The target was an HMA domain-containing protein from Pseudomonadota.

Target sequence: MASATIKVEGMTCGGCVKSIENAIQEQPGVQQVTASLNEGTVAVDFDTNVIQQTAIEQAIEKAGFDITA

Starting nanobody, numbered sequentially along the chain: QVQLQESGGGLVQPGGSLRLSCAASGDFDSINHMGWYRQAPGHQRELVAVKAKHGTAYYTESVKGRFTISRDNARKMVYLQMNSLKPEDTAVYYCNAQEWDRSGGTLRAYNYWGQGTQVTVSS

The two are predicted to dock like this:
């Protein structure tokens, strides 16, 4: 089990948060998702035996949002 | 409030097949993800297969191409078809169901587990 905080560009409203949350919830191995509009971040807890952080980031990008490094 | 019961485990020779079944009772419509995990002696429980409500099935690499997960919502059943079984597939297999719940800005997966069914692959 691992945790990551992902900075997401363009996450500025509730609708954007829901879209990002839906994209992450569809991925296997994710156990918790916490979005922060103030920080522009999404914190995720996930099982590294099932999924890596890169797949979660790719799901966010597929939903139309950019990831900052 | 979902209860899960597995069946279909047993002893099989290498190369054989088994189909595991998981009967769900309770509030099945609230479940967004269904899956199968396994645990061998001395190992941590690991994911085998999961099917998201709106997504594709995922399989751990070691079973890809050999195992198939399916879901029958009308009968409240989830199946794992296991083909080309190998000794390393020997484990207790657990049915898992995930319900997502929101508390404030946080979504959490709550997990329900069956009792487990033993699968043994040996010559």
């Amino acid at each position: 089990m691992a945790s990551a905080t992902i900075k997401v560009e363009g996450m500025t409203c509730g609708g954007c948060v829901k879209s990002i949350e839906n994209a992450i919830q569809e991925q296997p191995g994710v156990q918790q998702v916490t979005a922060s509009l103030n920080e522009g971040t999404v914190a995720v807890d996930f099982d590294t035996n099932v999924i890596q952080q890169t797949a979660i980031e790719q799901a966010i990008e597929k939903a139309g949002f950019d990831i900052t490094a | 409030q979902v209860q899960l019961q597995e069946s279909g485990g047993g002893l099989v020779q290498p190369g054989g097949s088994l189909r595991l079944s998981c009967a769900a009772s309770g509030d099945f419509d609230s479940i967004n993800h269904m899956g199968w995990y396994r645990q061998a002696p001395g190992h941590q429980r690991e994911l085998v297969a999961v099917k998201a409500k709106h997504g594709t099935a995922y399989y751990t690499e070691s079973v890809k191409g050999r195992f198939t997960i399916s879901r029958d919502n009308a009968r409240k059943m989830v199946y794992l078809q296991m083909n080309s079984l190998k000794p390393e597939d020997t484990a207790v297999y657990y049915c898992n169901a995930q319900e997502w719940d929101r508390s404030g800005g946080t979504l959490r997966a709550y997990n329900y587990w069956g009792q487990g069914t033993q699968v043994t692959v040996s010559s």

All structures and binding effects described here were predicted by a model, and experiments might show something different.

The first variant, L107->A + A109->S in the nanobody's CDR3, was predicted to weaken binding greatly. L107 had rested against target E21 and Q25, while the backbones of binder residues 107 and 109 hydrogen-bonded to those of target V33 and Q31. The variant could not be placed reliably on the target. Losing leucine's nonpolar bulk was a plausible cause, although the serine may have contributed.

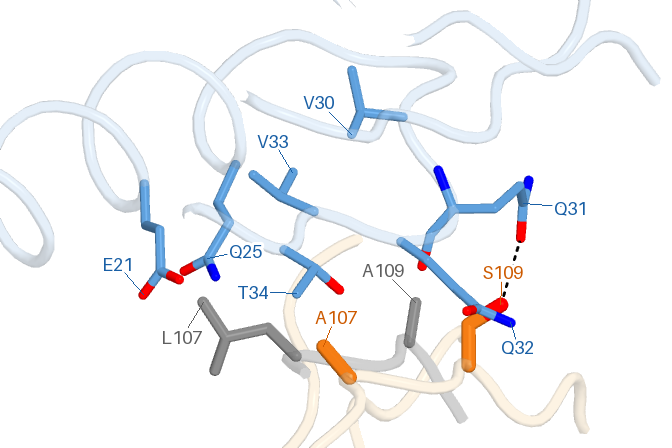
L107->A + A109->S near target E21, Q25, Q31 and V33, with old side chains in gray, new ones in orange and target residues in blue. In every panel, a dashed line is a polar contact in that particular model; the text counts only contacts that most of the models share.

With T106->E + L107->Y, also made from the starting design, predicted binding was much weaker. Binder T106 had lain against target Q32 and hydrogen-bonded to target T34, and no dependable pose emerged after the swaps. Glutamate may have been too long to replace that short polar link, or tyrosine too large for the leucine's place.

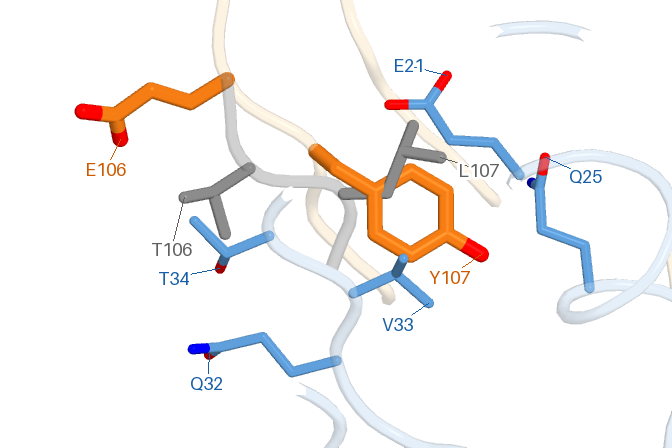
T106->E + L107->Y overlaid on the starting pose, near target E21, Q25, Q32 and T34.

The modelled interaction got far weaker with H33->N + R102->M. In CDR1, H33 had hydrogen-bonded to the backbone of target Q25, and in CDR3, R102 had formed a salt bridge with target E21. Methionine offered length without charge, so it could not replace that bridge, but the variant's position was too uncertain to show which swap mattered.

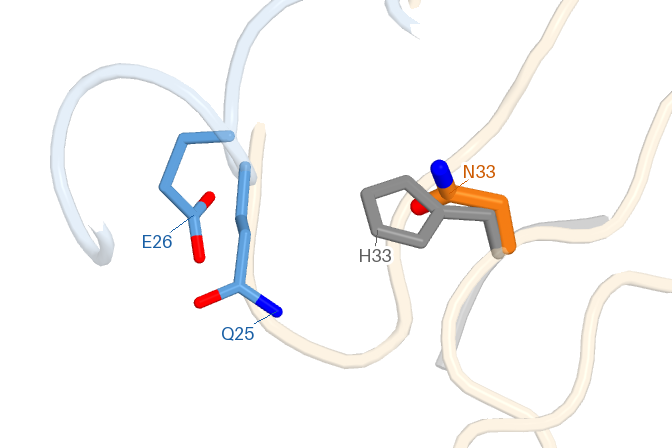
H33->N overlaid on the starting pose, beside target Q25 and E26.

T106->L + N111->G was predicted to weaken binding sharply. Both swaps removed polar groups from CDR3: the hydroxyl that bonded to target T34 and the amide that bonded to target Q31. Glycine may also have loosened the loop. No convincing complex was obtained, and the starting sequence remained the working design.

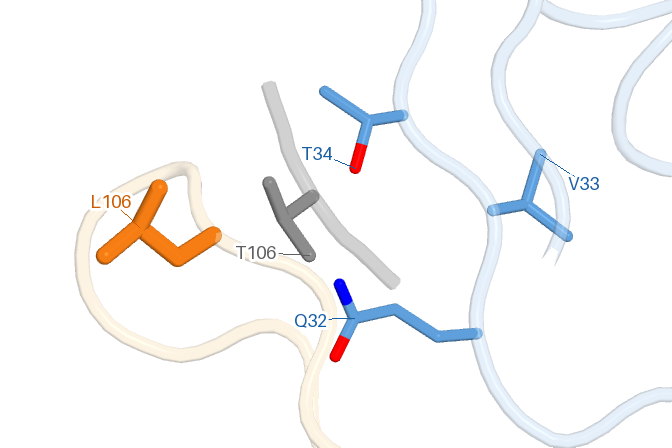
T106->L overlaid on the starting pose, beside target Q32, V33 and T34.

In CDR2, A52->S + H54->L made predicted binding much stronger, and this variant became the working design. Binder H54 had made no lasting contact, whereas L54 settled against target E26. Binder residue 52 only grazed the same glutamate before and after. Glutamate's methylene groups offer a surface for nonpolar packing, which may explain the gain, although neither swap was tested alone.

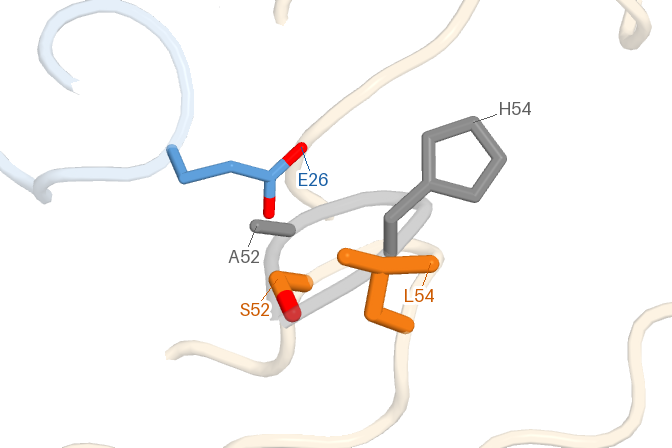
A52->S + H54->L beside target E26.

Against this new working design, G105->S + A109->V gave a far weaker modelled interaction. Binder V109 kept the backbone hydrogen bond and packing with target Q31 and also reached target V30. Binder S105, like the glycine, only skimmed target V33 to A35, adding a faint contact with target E21. These contacts did not explain the loss.

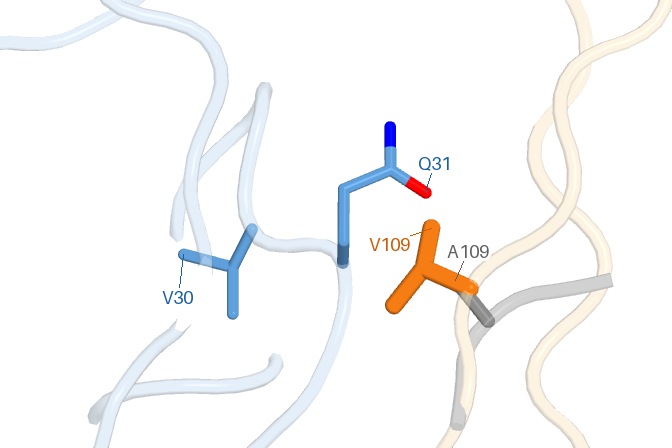
A109->V beside target V30 and Q31.

Predicted binding was much weaker after W100->P + G105->S. The broad indole of binder W100 had covered target Q25, V30, Q31 and V33, while proline scarcely reached Q25. Hydrogen bonds appeared between the backbones of binder S105 and target A35, and from binder H33 to the backbone of target Q25. They apparently could not offset the lost packing or proline's constraint on the loop.

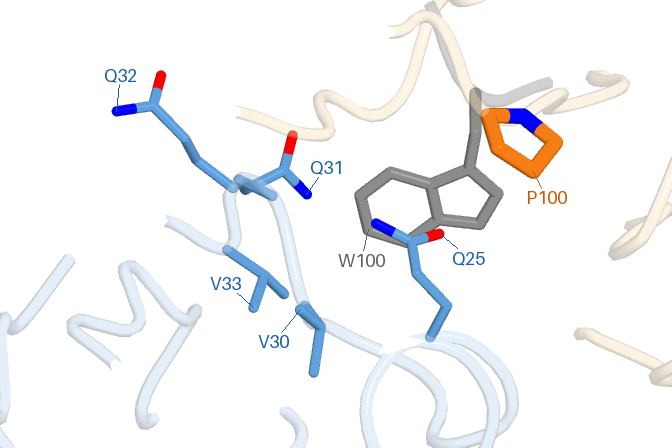
W100->P among target Q25, V30, Q31 and V33.

The variant S52->N + L107->V was predicted to weaken binding severely. Binder S52 had made only glancing contact with target E26, while binder L107 had fitted against E21 and Q25 on the target's helix. Valine, shorter and branched nearer the backbone, may have fallen short of that helix. Without a trustworthy pose, crowding by the larger asparagine remained another possibility.

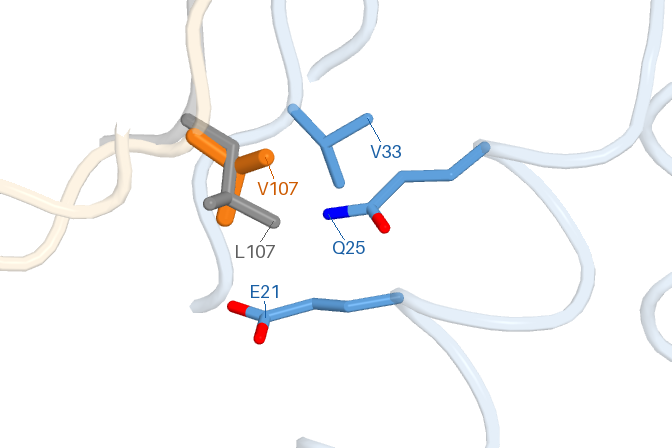
L107->V near target E21, Q25 and V33.

With G105->T + A109->R, the modelled interaction got stronger, and both swaps were carried forward. Binder R109 preserved the backbone pairing and packing with target Q31 and added a hydrogen bond to the backbone of target V30. Binder T105 stayed at the fringe, and binder N32 lost a hydrogen bond to the backbone of target Q25. Arginine's reach and its ability to donate to backbone carbonyls offered a likely explanation, though the threonine's share was unknown.

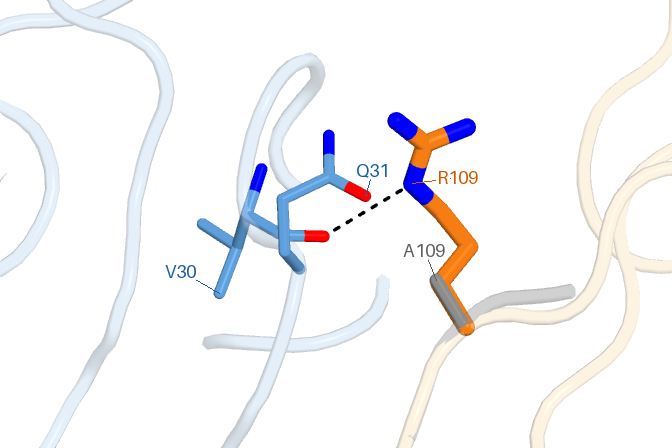
A109->R beside target V30 and Q31.

R102->E + T106->Y left predicted binding far weaker. The first swap put a negative charge where arginine had paired with target E21, probably turning attraction into repulsion. The second put a large ring where threonine had fitted against target Q32 and T34. Either could have accounted for the lack of a well-defined complex.

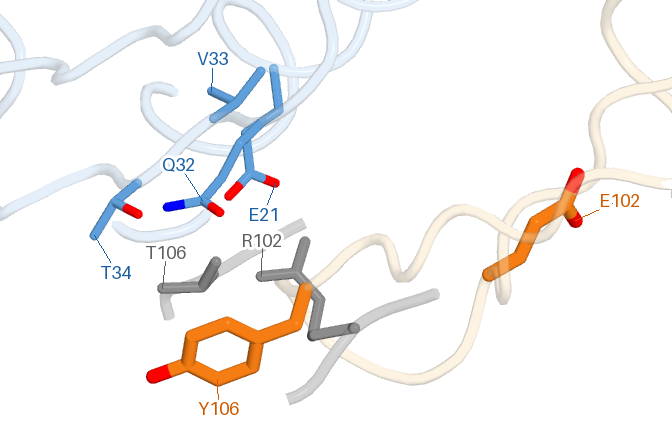
R102->E + T106->Y overlaid on the working design's pose, near target E21, Q32 and T34.

The pair L54->D + W100->Y was predicted to weaken binding greatly. Aspartate brought a like charge to the position where leucine had leaned on target E26. Tyrosine kept an aromatic ring at binder position 100, but offered less surface to span target Q25, V30, Q31 and V33. Both were plausible liabilities, though no reliable pose was available to check them.

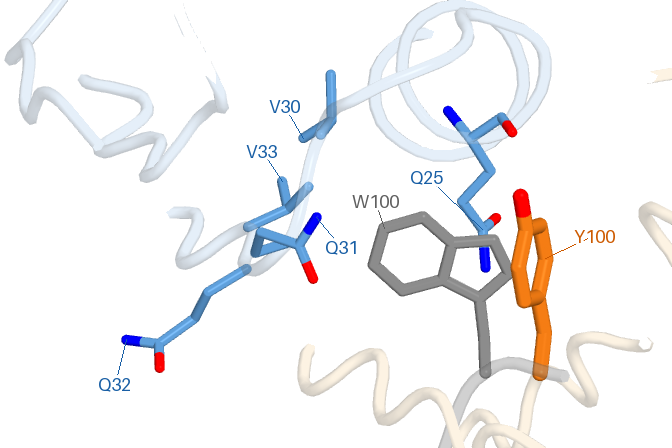
W100->Y overlaid on the working design's pose, among target Q25, V30, Q31 and V33.

After T106->I + R109->T, the modelled interaction became much weaker. Isoleucine retained threonine's branching but lacked the hydroxyl for bonding to target T34. Threonine at binder position 109 was probably too short to reproduce arginine's bond to the backbone of target V30. The variant's placement was uncertain, leaving its new contacts unknown.

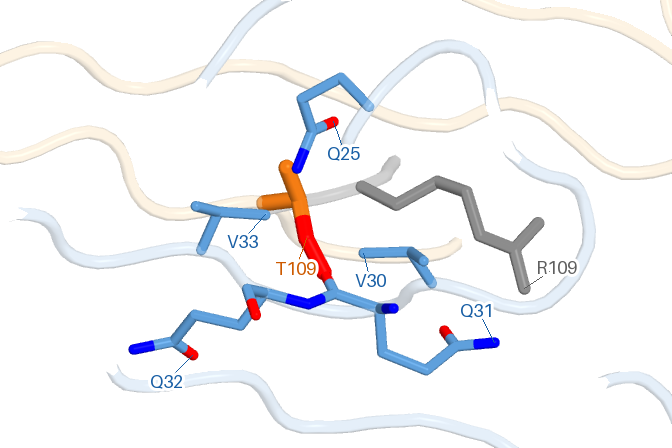
R109->T near target V30, Q31 and Q32.

T56->I + T105->V left predicted binding about the same, and the working design was retained. In CDR2, a hydrogen bond from T56 to target E26 gave way to a light touch from isoleucine. Binder V105 brushed target E21 and V33 to A35 just as threonine had. Neither hydroxyl appeared essential, unless opposing effects had cancelled.

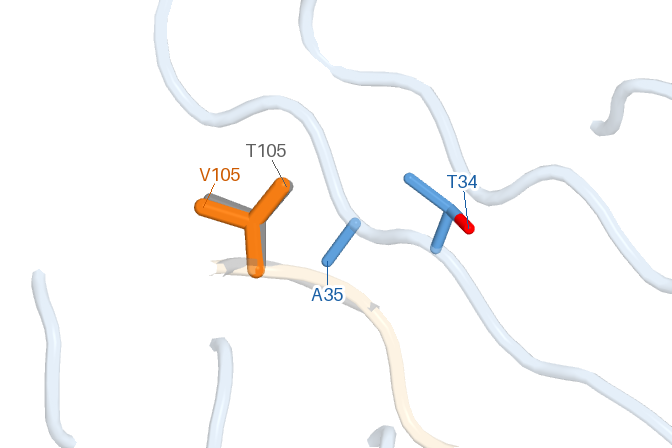
T105->V beside target T34 and A35.

Y58->W + N111->H was predicted to strengthen binding, and both swaps entered the working design. In CDR2, W58 kept tyrosine's packing against target P28 and V50 and added a hydrogen bond to the backbone of target V50. Binder N111 had by then no persistent contact, whereas H111 hydrogen-bonded to target Q31. Binder W100 also gained a bond to the backbone of target Q25. Rings bearing an NH donor seemed to suit these sites, but the benefit could not be assigned to either swap.

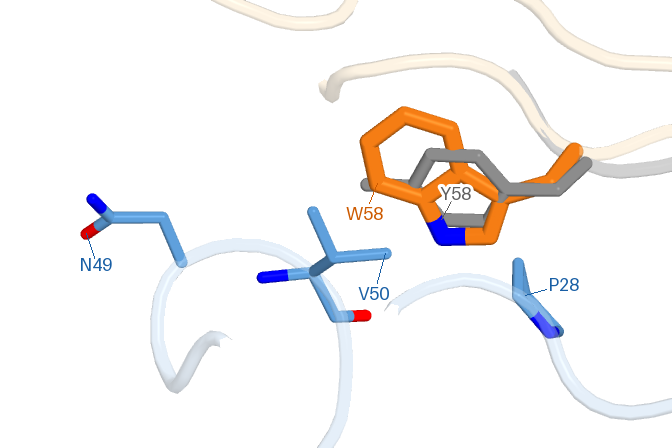
Y58->W near target P28, N49 and V50.

The modelled interaction got weaker with W100->M + T105->V. Methionine still lay against target Q25, but gave up tryptophan's hydrogen bond there and its packing against target V30, Q31 and V33. Binder L107 also lost its packing against target Q25. Because V105 remained peripheral and had been tolerated earlier, removal of the indole was the likelier cause.

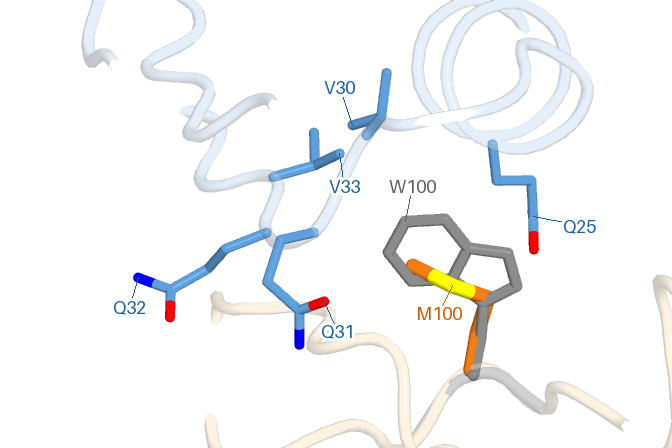
W100->M among target Q25, V30, Q31 and V33.

Predicted binding was essentially unchanged by N32->S + T56->K, which was not kept. Binder N32 had only brushed target Q25 and E26, and serine made no regular contact. Binder T56 was by now only marginally in touch with target E26, as was the lysine that replaced it. An opposite charge nearby was evidently not enough to produce a salt bridge.

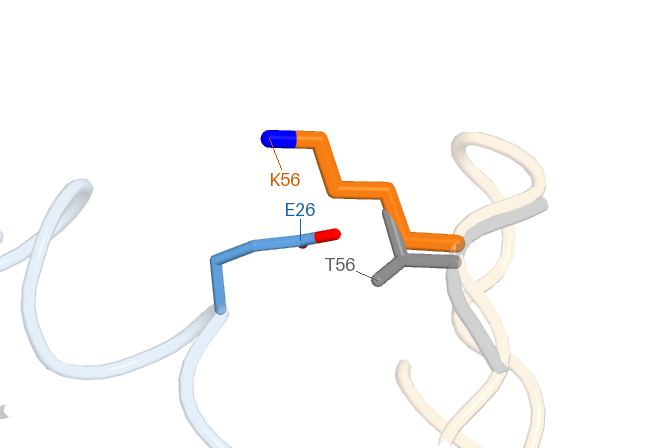
T56->K beside target E26.

L107->F + R109->S made the modelled interaction far weaker. Phenylalanine preserved leucine's contacts with target E21, Q25 and V33, and binder T105 gained a backbone bond with target A35. Serine kept the backbone pairing and packing with target Q31, but lost arginine's other hydrogen bonds, including those to the backbone of target Q27 and V30. That loss may have mattered, although a poorer fit of the phenyl ring could not be excluded.

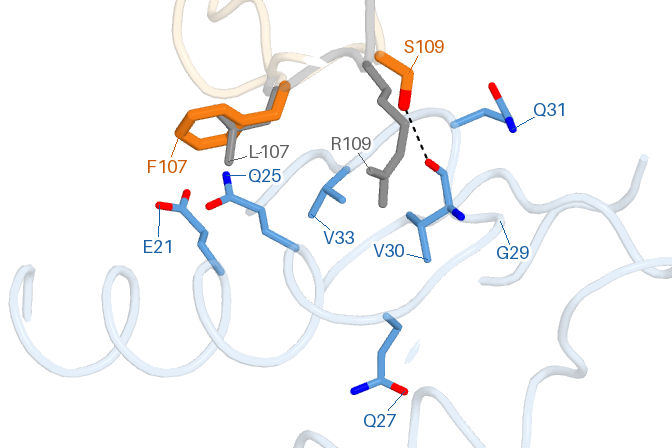
L107->F + R109->S near target E21, Q25, Q27, V30, Q31 and V33.

With N32->H + R108->Q, predicted binding held roughly level, and the working design stayed as it was. Binder H32 made only a faint contact with target Q25. Binder R108 had hydrogen-bonded to target Q32, whereas glutamine merely skirted target Q31 and Q32, suggesting that this bond contributed little.

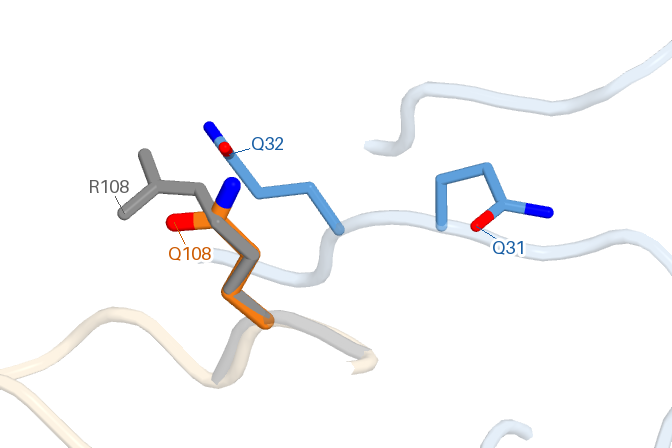
R108->Q beside target Q31 and Q32.

The best design overall carried A52->S + H54->L + Y58->W + G105->T + A109->R + N111->H. Its predicted binding was much stronger than that of the starting nanobody, and its interface was modelled with confidence.

Final sequence: QVQLQESGGGLVQPGGSLRLSCAASGDFDSINHMGWYRQAPGHQRELVAVKSKLGTAWYTESVKGRFTISRDNARKMVYLQMNSLKPEDTAVYYCNAQEWDRSGTTLRRYHYWGQGTQVTVSS

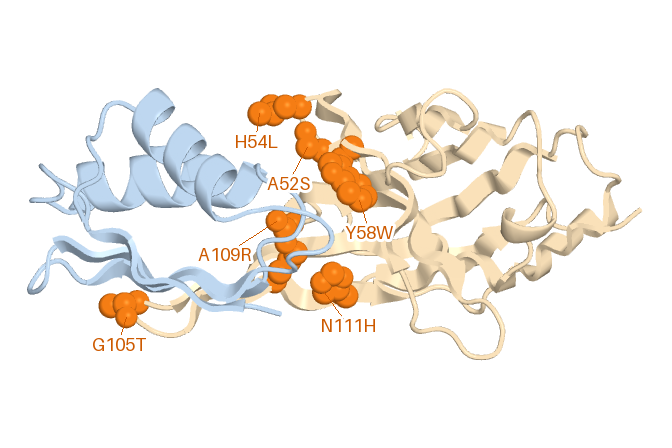
The final complex, with the target in pale blue, the binder in pale orange and side chains that differ from the start as orange spheres.

Taken together, the predictions favored a binder whose CDR3 backbone paired with the target strand at Q31 and V33 while its side chains reached the neighboring helix. That arrangement rested on a broad indole at binder position 100, a leucine at 107 against target E21 and Q25, a positive arginine at 102 facing target E21, and a small hydroxyl-bearing threonine at 106 beside target T34. The favored additions were arginine at 109, donating to the target backbone at Q27 and V30, and histidine at 111, bonding to target Q31. Outside CDR3, the final model surrounded target E26 with hydrogen bonds from binder H33 and S52 and nonpolar packing from L54. Binder W58 covered target P28 and V50, with framework L47 also meeting the latter.

The predictions disfavored variants with a smaller side chain at binder position 100, a smaller or aromatic one at 107, a bulkier one at 106, serine, threonine or valine at 109, or an acid facing target E21 or E26. Since the swaps came in pairs, each of these preferences remained an inference. Binder positions 32, 56 and 108, along with the choice of threonine or valine at 105, appeared to leave the most room for variation.